# Design review: a nanobody against acyl-CoA thioesterase

The target is an acyl-CoA thioesterase from Selenomonadaceae.

Target sequence: MEETLKRVEMLLLSFYQDNPFVQYLGIKVESVEFGKVQLSMQIHHECTNVYKIAHGGALMSVADTAMGAACLSVNKKVVTLDFNINLMKAVPEDQLIYAVGRILHNGARTIVAECDIVDAANKIYGKARGTFFVNEKFAE

Starting nanobody, numbered sequentially along the chain: QVQLQESGGGLVQAGGSLRLSCAASGNISRYSPKGWYRQAPGKEREFVAAIDRSGRTTYADSVKGRFTISRDNAKNTVYLQMNSLKPEDTAVYYCASPLDGYWGQGTQVTVSS

Folding the sequences together gives this model.
Amino acid sequence: MEETLKRVEMLLLSFYQDNPFVQYLGIKVESVEFGKVQLSMQIHHECTNVYKIAHGGALMSVADTAMGAACLSVNKKVVTLDFNINLMKAVPEDQLIYAVGRILHNGARTIVAECDIVDAANKIYGKARGTFFVNEKFAE
Amino acid sequence: QVQLQESGGGLVQAGGSLRLSCAASGNISRYSPKGWYRQAPGKEREFVAAIDRSGRTTYADSVKGRFTISRDNAKNTVYLQMNSLKPEDTAVYYCASPLDGYWGQGTQVTVSS
């Protein structure tokens, strides 16, 4: 279990390092536990809307990525089936936010996960829930 | 089970200084933000300060300019330097890695007038 988690963590870090969309958004992996992954993202100018706050789509992207990463952390590759988010507070340009993804139901064929979007003080900016379809194991 | 341990609390006169320490176990991610929270009697727990993996710090308005959060990664320890203390700073201070769900048991800080 612990050796498998370390292998999954290493693969997850490498997996996202090579992903152009993750790199474009500036998403970083902050921690990996079994069924729980914490990502960060600083809101760059290119990710803002006409009001100079984080584009809702950028926040949706990091939340979806965090929930998908939580699925990878239990050694399952997935695709998103369903995604919902409530955006509760504006995130200014240049703010560093965290997306904390965690598994709610670790099924053989489907996974339910959620994500909190927070700052370093744990102030909540958004909450997401998603259902993911399991394709295969992440690590061999 | 206890993965965060605070120390350095105590009684201090107004205008004085105190340094809190928080030792974290190796099981708590050193990359998650660590922070300090406080709770005065009859009040809700409130944010005091946080430090993230890159060393960026965030402070509550009530403590800006008086409190400084720092860390020593070699010791896996987070510090809170509290200067120019006021009676209003009297509270139980908690060290936390809140995104991971880990909280210390708290240390009492009492500032006398």

All structures and effects on binding described here are computed predictions, plausible but not measured.

## 1. Serine 32 to lysine

The replacement changes serine 32 to lysine in the binder's CDR1. The starting design, which serves as the parent sequence, has no reliable placement on the target, so the serine's contacts are unknown. The variant is predicted to bind more loosely and is dropped. It cannot be placed either, leaving no contacts to explain the decline.

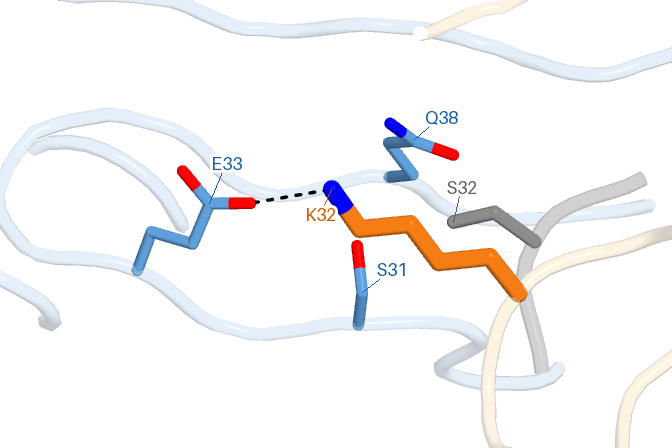
Serine 32 to lysine, with the old side chain in gray, the new one in orange, and target Ser31, Glu33 and Gln38 in blue. Throughout, dashed lines are the polar contacts of just the one model drawn; the description keeps to bonds found in a majority of the models.

## 2. Aspartate 52 to glycine

This trial changes aspartate 52 to glycine in CDR2, again with no known contacts beforehand. The modelled interaction keeps about the strength of the parent sequence, which is retained. Gly52 only grazes target Glu30 and Tyr98, offering little apparent basis for a gain.

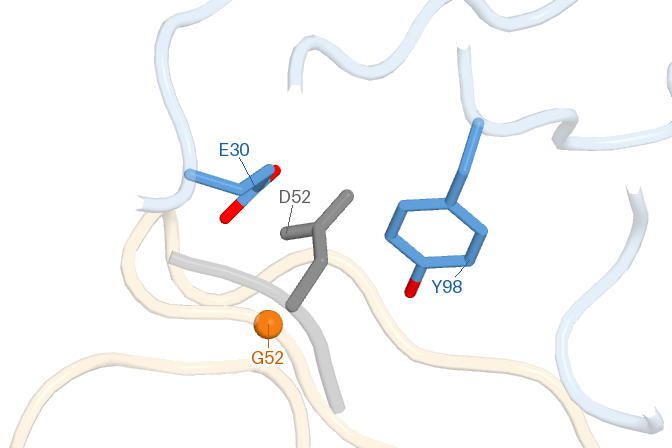
Aspartate 52 to glycine near target Glu30 and Tyr98, with the old binder overlaid on the new pose.

## 3. Leucine 99 to tyrosine

In CDR3, leucine 99 to tyrosine replaces a residue whose partners are still undefined. Introducing it is expected to lower binding, so leucine stays. The variant's position on the target remains uncertain, and the loss has no structural explanation.

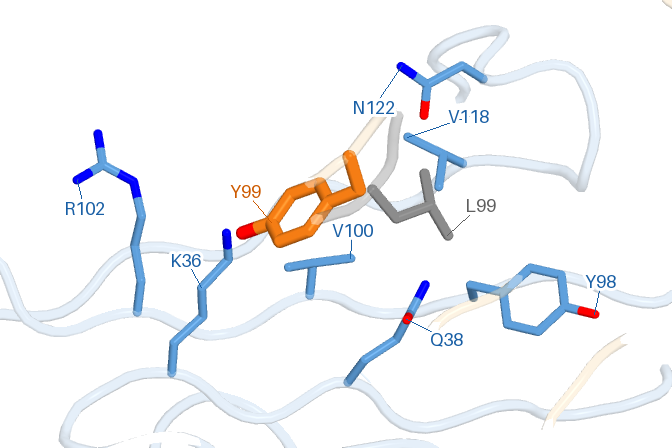
Leucine 99 to tyrosine, with target residues including Gln38, Tyr98, Val100 and Val118.

## 4. Proline 98 to leucine

Changing proline 98 to leucine removes a backbone constraint in CDR3, at a residue with no assignable contacts. The model suggests that this hinders recognition, and proline is kept. The loop may benefit from proline's rigidity, but there is no dependable complex to support that idea.

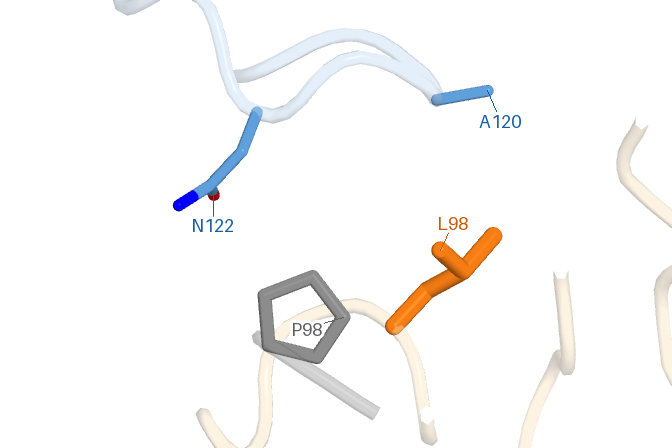
Proline 98 to leucine beside target Ala120 and Asn122.

## 5. Aspartate 100 to glutamate

Aspartate 100 to glutamate lengthens a CDR3 side chain while preserving its charge. The aspartate has no established partners. The variant is predicted to bind more tightly and becomes the parent sequence.

The binder now has a defined placement. Glu100 hydrogen-bonds to target Ser31 and, through its backbone, to target Lys36. The extra reach probably helps, despite the like charge of target Glu33 nearby.

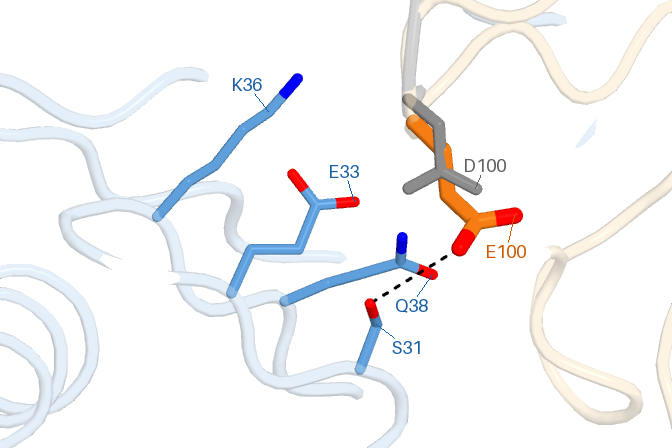
Aspartate 100 to glutamate among target Ser31, Glu33, Lys36 and Gln38.

## 6. Proline 33 to leucine

The replacement is proline 33 to leucine in CDR1, where the proline rests against target Tyr98 and Ala120. The computed interaction gains greatly in strength, and the variant becomes the parent sequence.

Leu33 touches the same residues, but its surroundings change. Binder Phe47 now meets target Ala120, and binder Asp52 hydrogen-bonds to target Tyr98 while approaching the like-charged Glu30. Binder Ser29 and Ser32 lose hydrogen bonds to the target's Glu30 backbone and Gln38, respectively, and binder Arg53 loses a salt bridge to Glu30. A larger hydrophobic side chain on a freer backbone may let the whole binder settle more favorably.

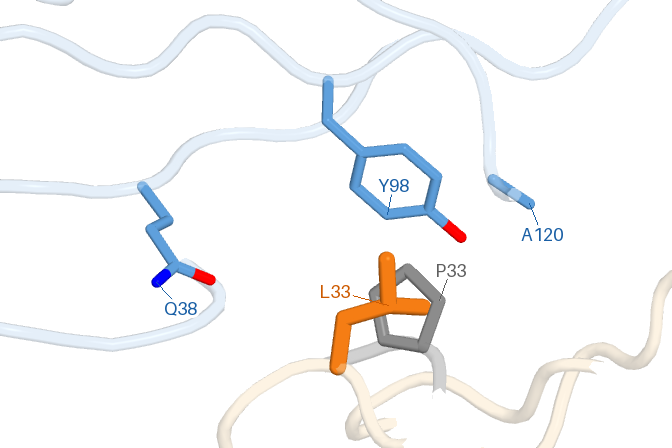
Proline 33 to leucine with target Gln38, Tyr98 and Ala120.

## 7. Arginine 56 to tyrosine

This trial changes arginine 56 to tyrosine in CDR2. On the target, the arginine forms a salt bridge with Glu30, hydrogen-bonds to Ser40, leans on Leu96 and lies near the positive Lys28. Introducing tyrosine is predicted to lower binding sharply, so arginine stays.

Tyr56 retains only the Leu96 contact. Binder Tyr37 shifts its hydrogen bond from the backbone of target Ala121 to that of Ala120, and binder Leu99 leaves target Asn122. Losing the arginine's polar bonds probably accounts for much of the cost, and accommodating a rigid ring may add to it.

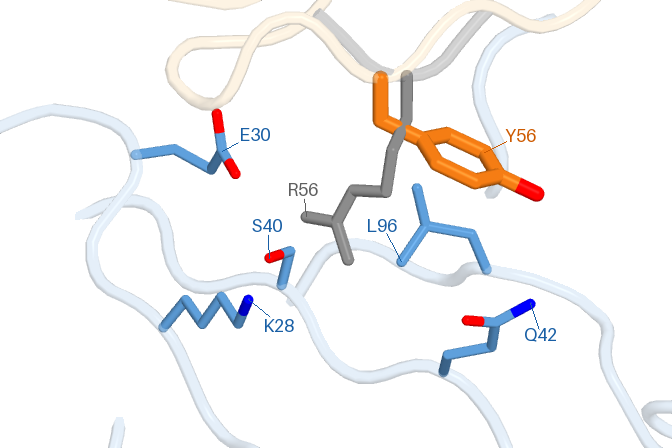
Arginine 56 to tyrosine with target Lys28, Glu30, Ser40 and Leu96.

## 8. Arginine 56 to valine

Arginine 56 to valine puts a short nonpolar group in place of the side chain that engages target Glu30, Ser40 and Leu96. The model suggests poorer recognition, and the parent sequence stands. Val56 still touches Leu96 but makes neither the salt bridge nor the hydrogen bond. As with tyrosine, hydrophobic contact alone appears insufficient.

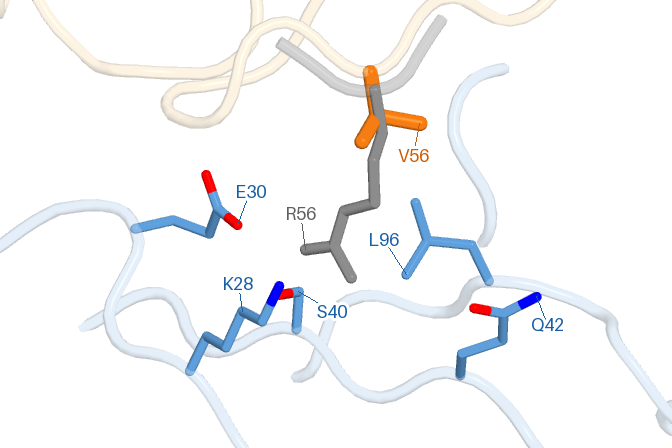
Arginine 56 to valine with target Lys28, Glu30, Ser40 and Leu96.

## 9. Arginine 53 to tryptophan

The replacement is arginine 53 to tryptophan in CDR2. The arginine forms a salt bridge with target Glu9 and lies against target Glu30, with hydrogen bonding that involves both its own backbone and Glu30's. The variant is predicted to bind far more loosely and is discarded. It no longer has a reliable placement, possibly because the bulky ring both removes the charge pair and fits poorly.

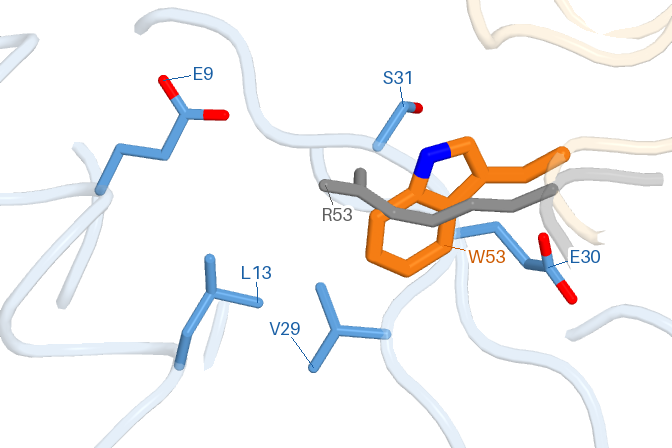
Arginine 53 to tryptophan near target Glu9, Leu13 and Glu30.

## 10. Threonine 58 to asparagine

Threonine 58 to asparagine alters a CDR2 residue that sits against target Ala120. The modelled interaction loses strength against the parent sequence, so threonine is kept.

Asn58 still touches Ala120, but binder Tyr37 again switches from the target's Ala121 backbone to Ala120, and binder Leu99 loses target Asn122. Threonine's methyl group may suit this small nonpolar spot better than an amide does.

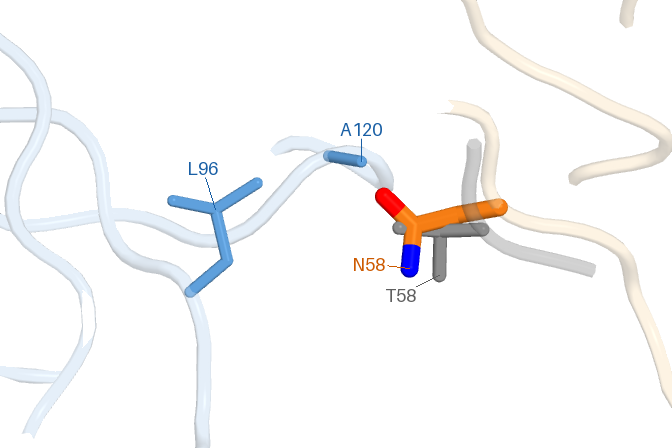
Threonine 58 to asparagine beside target Leu96 and Ala120.

## 11. Arginine 53 to leucine

Arginine 53 to leucine revisits the residue that links target Glu9 and Glu30. Introducing leucine is expected to lower binding, and it is not carried forward.

Leu53 merely brushes Glu30. Binder Glu100 gains a hydrogen bond to target Gln38, while binder Leu99 loses target Val118. Together with the tryptophan result, this suggests that the acidic patch favors a long, positive hydrogen-bond donor.

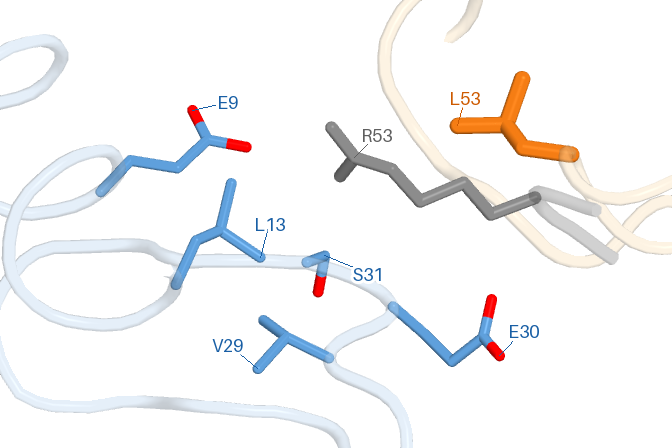
Arginine 53 to leucine near target Glu9, Leu13 and Glu30.

## 12. Aspartate 52 to valine

This trial changes aspartate 52 to valine. In the current parent sequence, the aspartate touches target Tyr98 and the like-charged Glu30, and hydrogen-bonds to the tyrosine. The model suggests that valine severely hinders recognition, so aspartate remains.

The variant cannot be placed with confidence. The hydrogen bond may outweigh the charge repulsion, or branched valine may disturb the loop. Glycine's neutral result in trial 2 comes from a background without Leu33, whose arrival brings that bond.

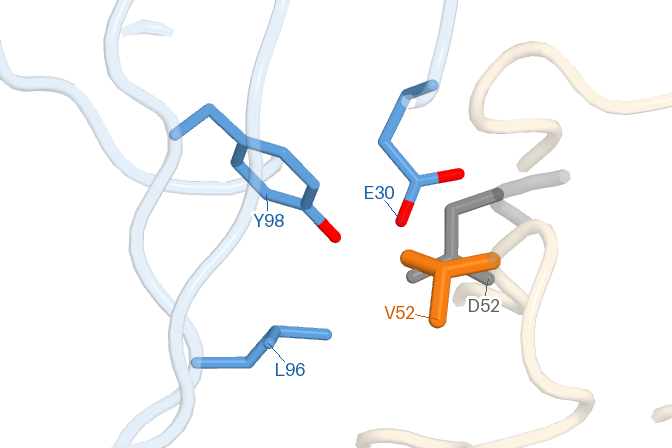
Aspartate 52 to valine with target Glu30, Leu96 and Tyr98.

## 13. Leucine 99 to lysine

The replacement is leucine 99 to lysine. The leucine now nestles among target Gln38, Tyr98, Val100, Val118 and Asn122, and its backbone hydrogen-bonds to target Lys36. Predicted binding is far looser, and the variant is dropped. No dependable complex emerges, probably because burying a charge against valines and an aromatic ring is costly.

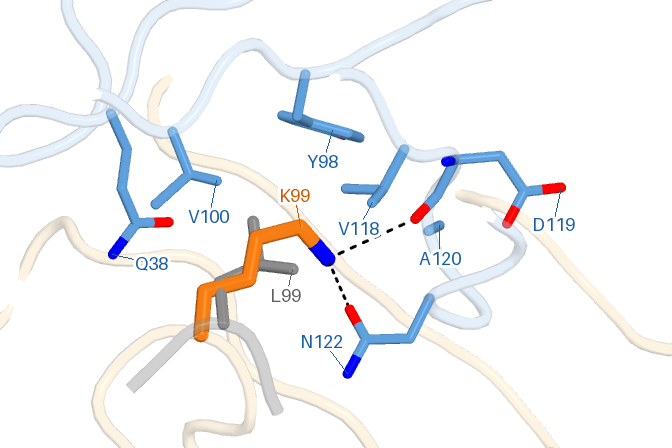
Leucine 99 to lysine with target residues including Gln38, Tyr98, Val100 and Val118.

## 14. Leucine 99 to isoleucine

Leucine 99 to isoleucine moves the branch point of the side chain in that same pocket around target Tyr98, Val100 and Val118. The computed interaction keeps roughly the strength of the parent sequence, which stays unchanged. Ile99 holds those contacts and target Gln38, but loses Asn122 and the bond to Lys36. Preserving the hydrophobic packing seems to matter most.

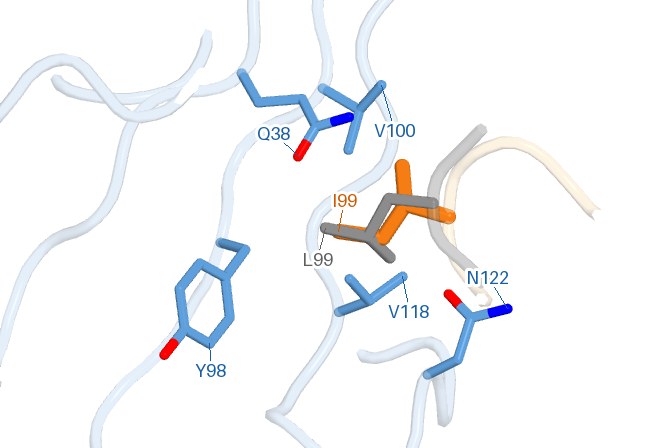
Leucine 99 to isoleucine among target Gln38, Tyr98, Val100, Val118 and Asn122.

## 15. Leucine 99 to phenylalanine

Leucine 99 to phenylalanine places an aromatic ring where leucine meets target Gln38, Tyr98, Val100, Val118 and Asn122. Introducing it is predicted to raise binding, and the variant becomes the parent sequence.

Phe99 keeps all that packing, though not the backbone bond to target Lys36. Binder Ser29 now hydrogen-bonds to target Ser31 and touches Glu33, and binder Glu100 hydrogen-bonds to target Gln38. The ring probably fills the pocket more fully. Tyrosine's decline in trial 3 could reflect its polar hydroxyl or the absence of Leu33 and Glu100, and the trials do not separate these explanations.

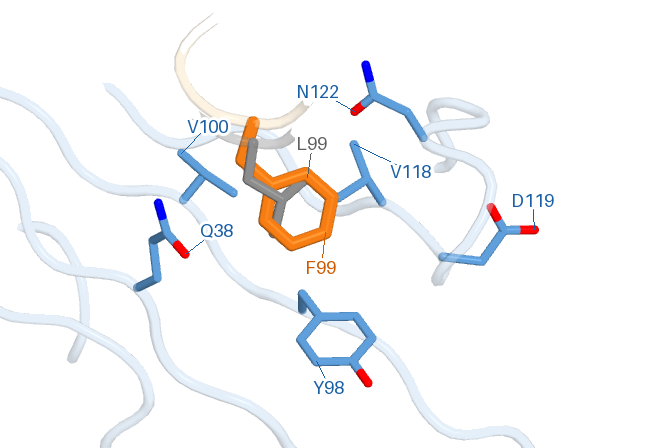
Leucine 99 to phenylalanine among target Gln38, Tyr98, Val100, Val118 and Asn122.

## The resulting design

The best design combines aspartate 100 to glutamate, proline 33 to leucine and leucine 99 to phenylalanine. It has a confidently modelled interface and is predicted to bind far better than the starting nanobody.

Final sequence: QVQLQESGGGLVQAGGSLRLSCAASGNISRYSLKGWYRQAPGKEREFVAAIDRSGRTTYADSVKGRFTISRDNAKNTVYLQMNSLKPEDTAVYYCASPFEGYWGQGTQVTVSS

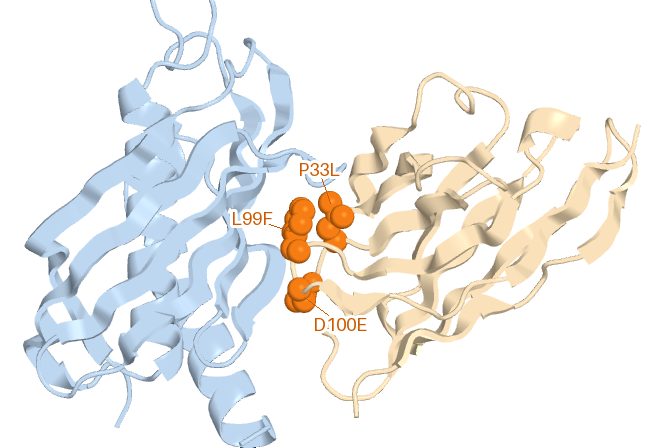
The final complex, with the target in pale blue, the binder in pale orange and the replaced side chains as orange spheres.

## What this target wants from a binder

The predictions favor hydrophobic coverage of the target's strands around Tyr98, Val100 and Val118 and of the adjoining Ala120. On the binder, that means phenylalanine at 99, leucine at 33 and threonine over asparagine at 58. Binder Ala50 and Pro98 add packing on the target's Ala120 to Asn122 loop, while the untested framework residues Tyr37 and Phe47 engage Ala121.

They also favor specific polar partners. Binder Arg53 pairs with target Glu9, binder Arg56 with target Glu30 and Ser40, and binder Asp52 with target Tyr98. At binder position 100, glutamate is preferred to aspartate and reaches target Gln38 in the final model.

The predictions argue against lysine at binder position 99, hydrophobic or aromatic substitutes for Arg53 and Arg56, and valine at 52. A nearby like charge is not sufficient reason to replace a residue that also makes useful polar bonds.